Fitting a helical minibinder to an iron-molybdenum cofactor biosynthesis domain

The surface this binder covers is a patch of strands and loops, where hydrophobic and charged side chains lie close together. It belongs to a dinitrogenase iron-molybdenum cofactor biosynthesis domain-containing protein from Thermoprotei. All structures and changes in binding described here come from computation, and none has been checked by measurement.

Target sequence: MKVAAPVAKRGKELLLFPHFGRAPYFAFAEVEEGKVISVEVVENSYKEHEHGRGGGVLGLILSRKPECLVALGMGERAFEQLAEEGVKVYFYPSKEGEMPPFEQAIEAVVSGKLKEATEAVEAEEEHRGHHNRNEE

Starting binder, 68 residues: NGFMSKEEYYDAMMDLKHEARQNGLSEEQMERIDEQFFEVLLAMQKGDPKYKKLFEEFKELVEKLIAQ

Modelled complex:
């Protein structure tokens, strides 16, 4: 099973990053028999997520064919596109301002402690006062 | 920096990190950059105004490492 997550790096640690499209990295964990057997970490060089398009970030994620994605939040459009492509989305509970360890989020997904999301959860509205969410 | 939006701070941080990579810094140097990058992000996420000072420290670190 392959699980994706938006992450930041703190030294060797991977931590969930709250803004899905702005994450400095995306991590892809291969999980077998409830154990993480490998992790690919991919740098996010895209800044276009604030333009409501996300094609670069979503393309990066979908090209790795993750079965699941765990995040702290994401915009409604990104959620809908992932769900349309068959990616199961999970939101990891956290206190505002926290970045939980990536490994703990993966364990929560694979152990069945998280419910698959049916709608987006967003920590704050991106682009309020700059432009609308759906483009340009 | 009094008028930089949160979005502009983030974009500047990503630009600086990209510039560091283009300058071929070592893995150890990039880990130092990522560590300070994380501290700015954490403060920004919490709404802690110290993130602006942490950003200036991040910028100085990146510029110092590139200039060496």
């Amino acid at each position: 099973m392959k699980v994706a997550a938006p992450v930041a790096k703190r030294g060797k640690e991977l931590l969930l990053f709250p803004h899905f499209g702005r994450a400095p990295y995306f991590a892809f964990a291969e999980v077998e028999e409830g154990k993480v057997i490998s992790v690919e970490v991919v740098e996010n060089s895209y800044k276009e997520h604030e333009h409501g398009r996300g094609g670069g970030v979503l393309g990066l994620i979908l090209s790795r064919k993750p079965e699941c994605l765990v995040a702290l939040g994401m915009g409604e459009r990104a959620f809908e596109q992932l769900a349309e492509e068959g990616v199961k989305v999970y939101f990891y509970p956290s206190k505002e301002g926290e970045m939980p360890p990536f490994e703990q989020a993966i364990e929560a997904v694979v152990s069945g402690k998280l419910k698959e999301a049916t709608e987006a959860v967003e920590a704050e509205e991106e682009h309020r006062g700059h432009h609308n969410r759906n483009e340009e | 920096n009094g008028f930089m939006s949160k979005e502009e701070y983030y974009d500047a941080m990503m630009d600086l990190k990209h510039e560091a990579r283009q300058n071929g810094l070592s893995e150890e140097q990039m880990e130092r950059i990522d560590e300070q990058f994380f501290e700015v992000l954490l403060a920004m996420q919490k709404g802690d105004p110290k993130y602006k000072k942490l950003f200036e420290e991040f910028k100085e670190l990146v510029e110092k490492l590139i200039a060496q």

The binder's first helix lies across the target's Phe17, Arg22 and Pro24 and reaches Tyr25, Glu43 and Lys47. Its second helix runs from the target's Tyr25 past Arg10 and Phe17 to Met99, Pro18 and Gly97. Each variant is built on and compared with the best design so far, called the template. Mutations always refer to the binder.

The first variant combines Y10Q, M14W, K17Y and K46T, and is predicted to bind worse than the starting design. In the first helix, Tyr10 had packed against the target's Phe17 and Arg22, Met14 had rested on Pro24, and Lys17 had formed a salt bridge with Glu43. Lys46, in the second helix, only grazed the target. The variant has no reliable pose, so its new contacts are unknown.

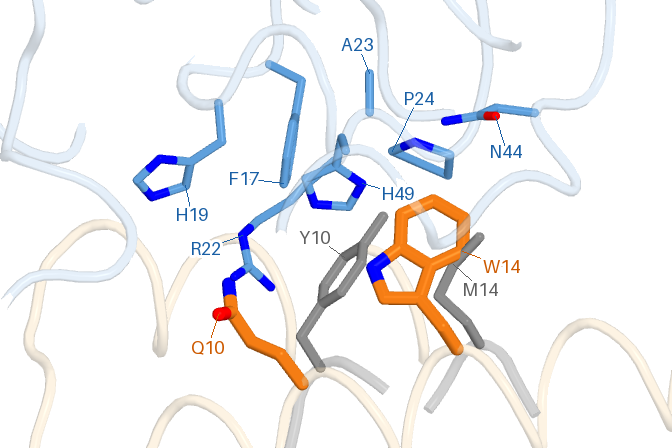
M14W and Y10Q laid onto the template's pose near the target's Phe17, Arg22 and Pro24, with old side chains gray, new ones orange and target residues blue. Dashes in these pictures mark polar contacts in a single prediction; a bond that most other predictions lack is treated as absent in the text.

With K6R, Y10R, R21Y and L42V, predicted affinity decreases. The mutations remove the salt bridge from the binder's Arg21 to the target's Glu43 and shorten Leu42, which lay against Met99. An arginine at position 10 might also repel the target's Arg22, but the placement is too uncertain to tell.

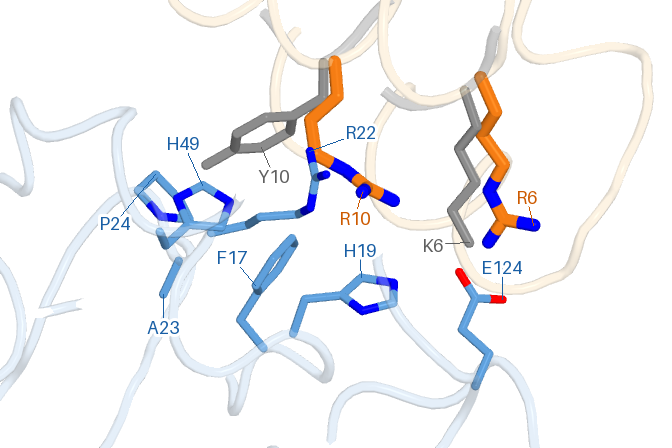
Y10R and K6R laid onto the template's pose near the target's Phe17, His19 and Arg22.

A variant carrying K6R, Y10D, D34Y and Q45M scores below the template. It gives up the Tyr10 ring, the aspartate that hydrogen-bonded to the target's Tyr25, and the glutamine that sat against Pro18 and Gly97. Again no dependable pose emerges, and no single mutation can be blamed.

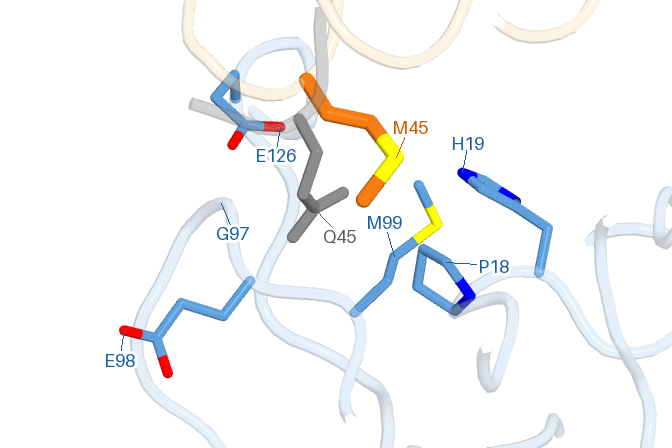
Q45M beside the target's Pro18, Gly97 and Met99.

Together, E7G, D15N, F38H and L42M are expected to reduce affinity. The binder's Glu7 and Asp15 had paired with the target's Arg22 and Lys47, while Phe38 had covered Arg10, Leu15 and Met99. Losing those charges could matter, as could putting flexible glycine in a helix, though the complex is too poorly defined to confirm either.

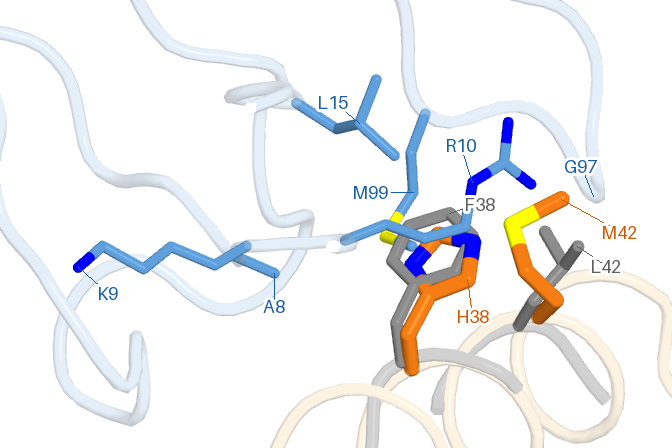
F38H and L42M near the target's Arg10, Leu15 and Met99.

F38Y with E39L leaves predicted affinity about the same. Tyr38 keeps the phenylalanine's packing and adds a hydrogen bond to the target's Arg10, while Leu39 gives up the salt bridge to that same arginine. The binder's Glu31 also pairs with the target's Lys12. Gains and losses may cancel, and the template stays.

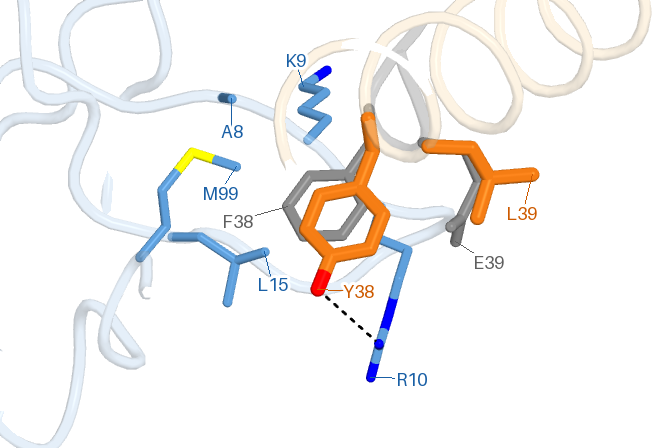
F38Y and E39L near the target's Arg10, Leu15 and Met99.

K46R alone scores level with the template. The longer arginine settles against the target's Gly97, which lysine hardly reached, and the binder's Glu35 gains a hydrogen bond to the backbone of Gly11. These additions seem to count for little, and the mutation is not kept.

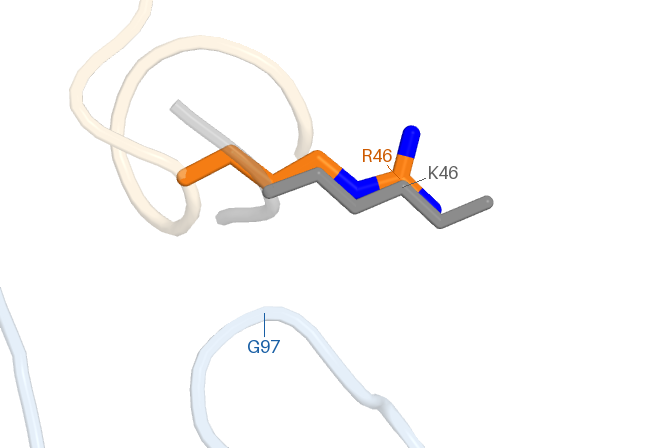
K46R next to the target's Gly97.

The pair Y10E and F38A is predicted to bind better. Glu10 still lies against the target's Phe17 and Arg22, and trades a hydrogen bond to the Arg22 backbone for one to His19. Ala38 touches only Arg10. The binder shifts, bringing its Leu41 and Gln45 onto Met99 and its Leu42 onto Arg10. Removing the bulky ring may let the second helix seat differently, although either mutation could be responsible. Both enter the template.

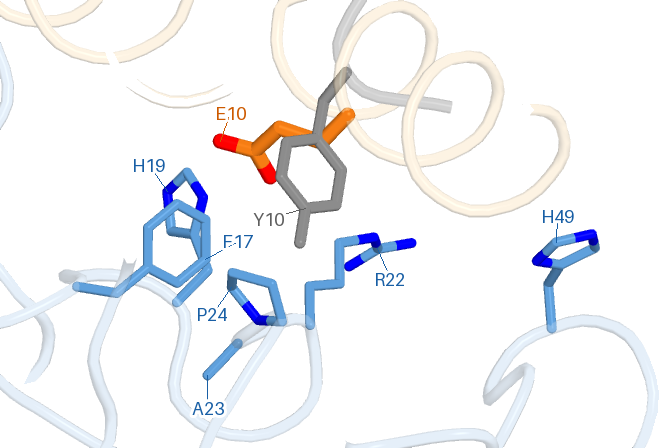
Y10E among the target's Phe17, His19 and Arg22.

Adding F3V and A38L decreases predicted affinity. Position 3 is in a loop with no lasting target contact before or after. Leu38 reaches the target's Met99, but the binder's Leu41 loses Met99, and its Glu39 and Leu42 lose their contacts with Arg10. A new salt bridge from Glu10 to the target's Arg22 does not make up the difference. The branched leucine plausibly undoes part of the new seating.

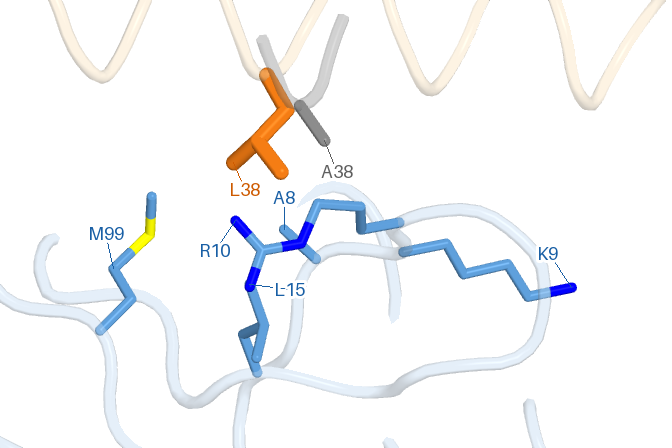
A38L near the target's Arg10, Leu15 and Met99.

The combination of K6P, E10L, K17M and K46R is expected to enhance affinity. Leu10 lays a nonpolar side chain against the target's His19 and Arg22, and Arg46 meets Gly97. Pro6 stays clear of the target, and Met17 drops the lysine's bonds to Tyr25 and Glu43. The binder's Arg21 now packs against Tyr25 and hydrogen-bonds to the Pro24 backbone, perhaps using the room Lys17 left, and its Met14 gains Ala23. All four mutations are carried forward, with the credit unresolved.

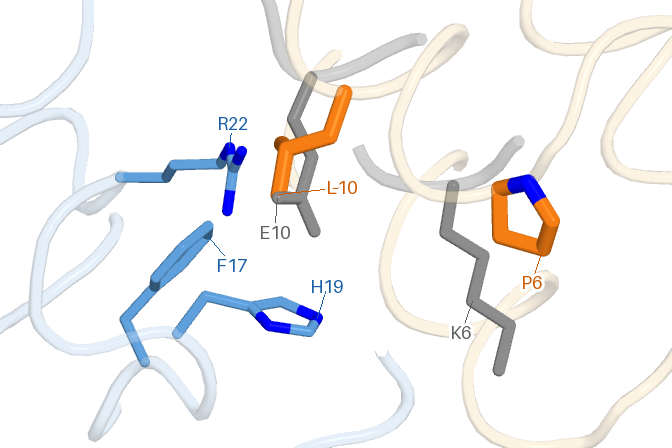
E10L and K6P near the target's Phe17, His19 and Arg22.

F37Y scores far below this new template. The binder's Phe37, in the second helix, had packed against the target's Phe17 and Pro24. Tyrosine keeps only Pro24, and the binder's Met14 comes away from Ala23 and Pro24. The only chemical difference is a hydroxyl, which suggests that this hydrophobic spot lacks room for a longer ring with a polar tip.

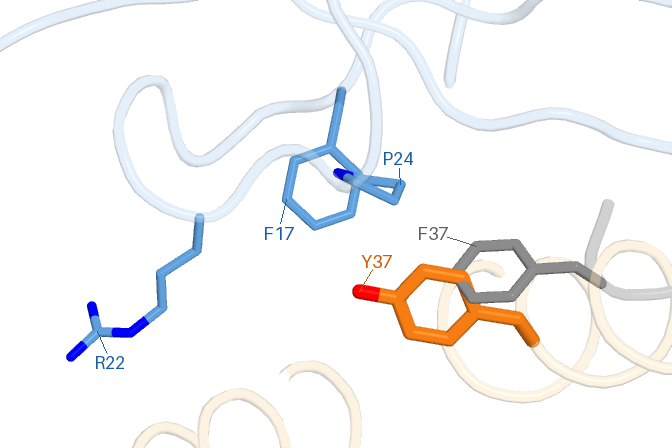
F37Y beside the target's Phe17, Arg22 and Pro24.

Predicted affinity falls steeply with D11G and R21K, and the binder's position becomes uncertain. Its Asp11 had formed a salt bridge with the target's Arg22. Its Arg21 had paired with Glu43, packed against Tyr25 and hydrogen-bonded to the backbone of Pro24 and Asn44. Lysine keeps the charge but lacks the broad guanidinium group that can serve so many partners, though losing Asp11 may matter as much.

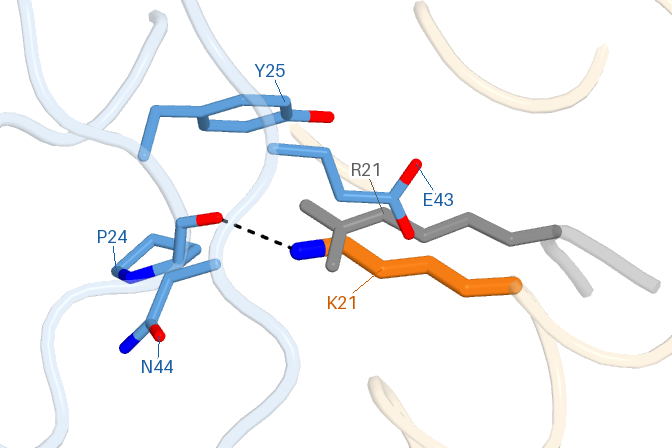
R21K near the target's Pro24, Tyr25, Glu43 and Asn44.

The E39Q and L42N variant is predicted to bind worse. Neutral Gln39 loses the salt bridge to the target's Arg10. Asn42 only brushes Gly97 and Met99, where leucine had packed against Arg10 and Met99, and the binder's Arg46 leaves Gly97. A polar amide is probably a poor partner for the methionine.

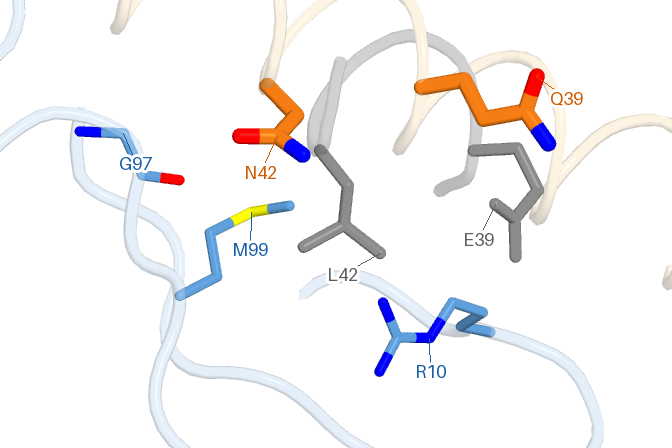
L42N and E39Q near the target's Arg10, Gly97 and Met99.

R21I, M30S, L42N and Q45M together are expected to reduce affinity greatly, and yield no trustworthy pose. Isoleucine cannot make the polar bonds of the binder's Arg21, and the residues facing the target's Met99 and Pro18 change too. Met30 had no stable contact with the target. Both ends of the interface are disturbed at once, so the cause cannot be narrowed down.

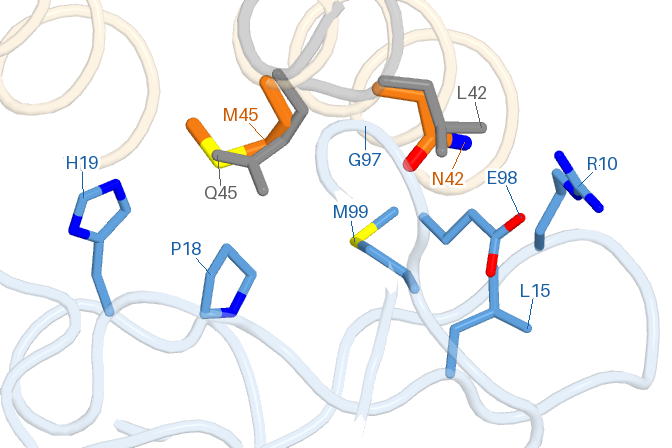
Q45M and L42N laid onto the template's pose near the target's Arg10, Pro18 and Met99.

With L41A alone, predicted affinity increases sharply. In the second helix, Leu41 had touched the target's Phe17, Pro18 and Met99, and alanine keeps Phe17 and Met99. The contacts alone do not explain the gain. One possibility is that leucine crowded the site and a methyl group fits with less strain. Ala41 joins the template.

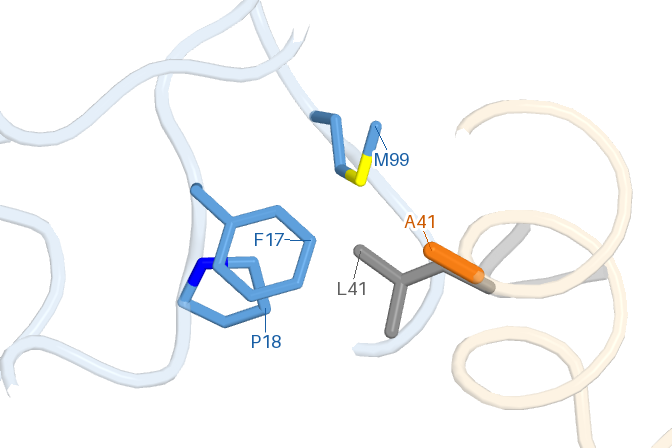
L41A beside the target's Phe17, Pro18 and Met99.

A variant with L10A, F37H, A38V and E63K is predicted to bind about as well as the template, and is not kept. Ala10 loses the leucine's packing on the target's Phe17, His19 and Arg22, while Val38 adds Met99 to its contact with Arg10. His37 keeps both Phe17 and Pro24, so the trouble with tyrosine may have been more about length than polarity. Position 63, in the third helix, stays away from the target. Opposing effects could be hidden here.

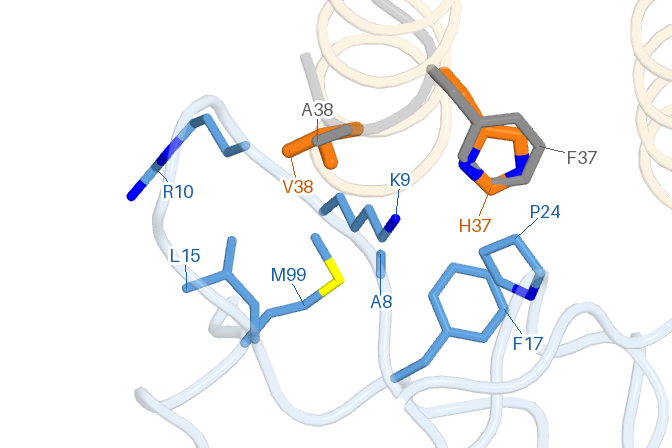
A38V and F37H near the target's Arg10, Phe17, Pro24 and Met99.

D34Y with E39Q is predicted to bind far worse, with no convincing placement on the target. The binder's Asp34 had packed against the target's Lys9 and Tyr25 and hydrogen-bonded to the latter, whereas Glu39 was by now only skimming Arg10. That makes the bulky, uncharged Tyr34 the likelier cause, although it is not tested alone.

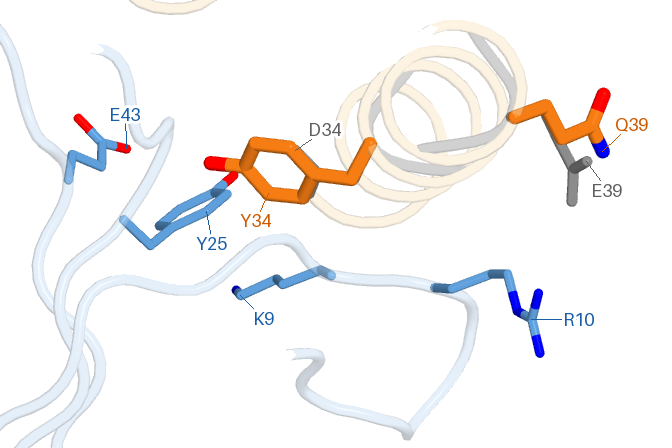
D34Y and E39Q laid onto the template's pose near the target's Lys9, Arg10 and Tyr25.

D15E makes no appreciable difference to predicted affinity. Glutamate forms the same salt bridge from the first helix to the target's Lys47, presumably because the flexible lysine can accommodate either length. The template keeps Asp15.

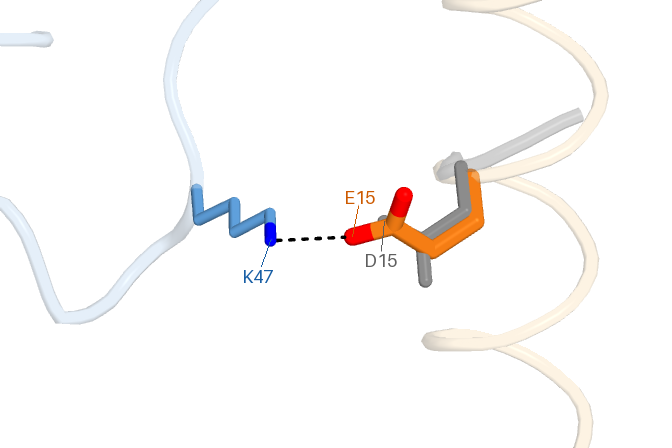
D15E with the target's Lys47.

The best design overall is the template that gained L41A. Relative to the start it carries K6P, Y10L, K17M, F38A, L41A and K46R. It is predicted to bind far better, and its modelled interface is well defined.

Final binder: NGFMSPEEYLDAMMDLMHEARQNGLSEEQMERIDEQFAEVALAMQRGDPKYKKLFEEFKELVEKLIAQ

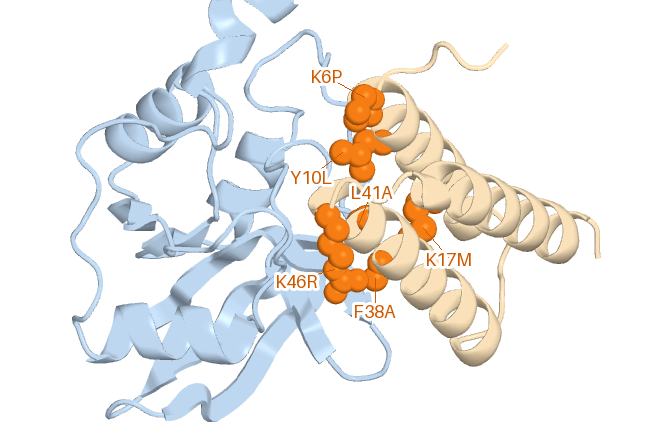
The final complex, with the target pale blue, the binder pale orange and side chains that differ from the start as orange spheres.

Against this target, the predictions favor small side chains where the binder's second helix crosses Phe17, Met99 and Arg10. Alanine at binder position 41 has the clearest support, and alanine or possibly valine suits position 38. Around them, Phe37 covers the target's Phe17 and Pro24, Leu42 covers Arg10 and Met99, and the first helix adds nonpolar packing through Met14 and the more adaptable position 10.

The predictions also favor keeping the polar partners around this core, though that evidence comes mostly from combined mutations. These are the binder's Arg21 for the target's Glu43 and nearby backbone, Asp34 for Tyr25, Asp11 for Arg22, and either acidic residue at position 15 for Lys47. They argue against tyrosine at position 37 and a return to leucine at 41, and less directly against tyrosine at 34, leucine at 38, asparagine at 42 and replacing Arg21.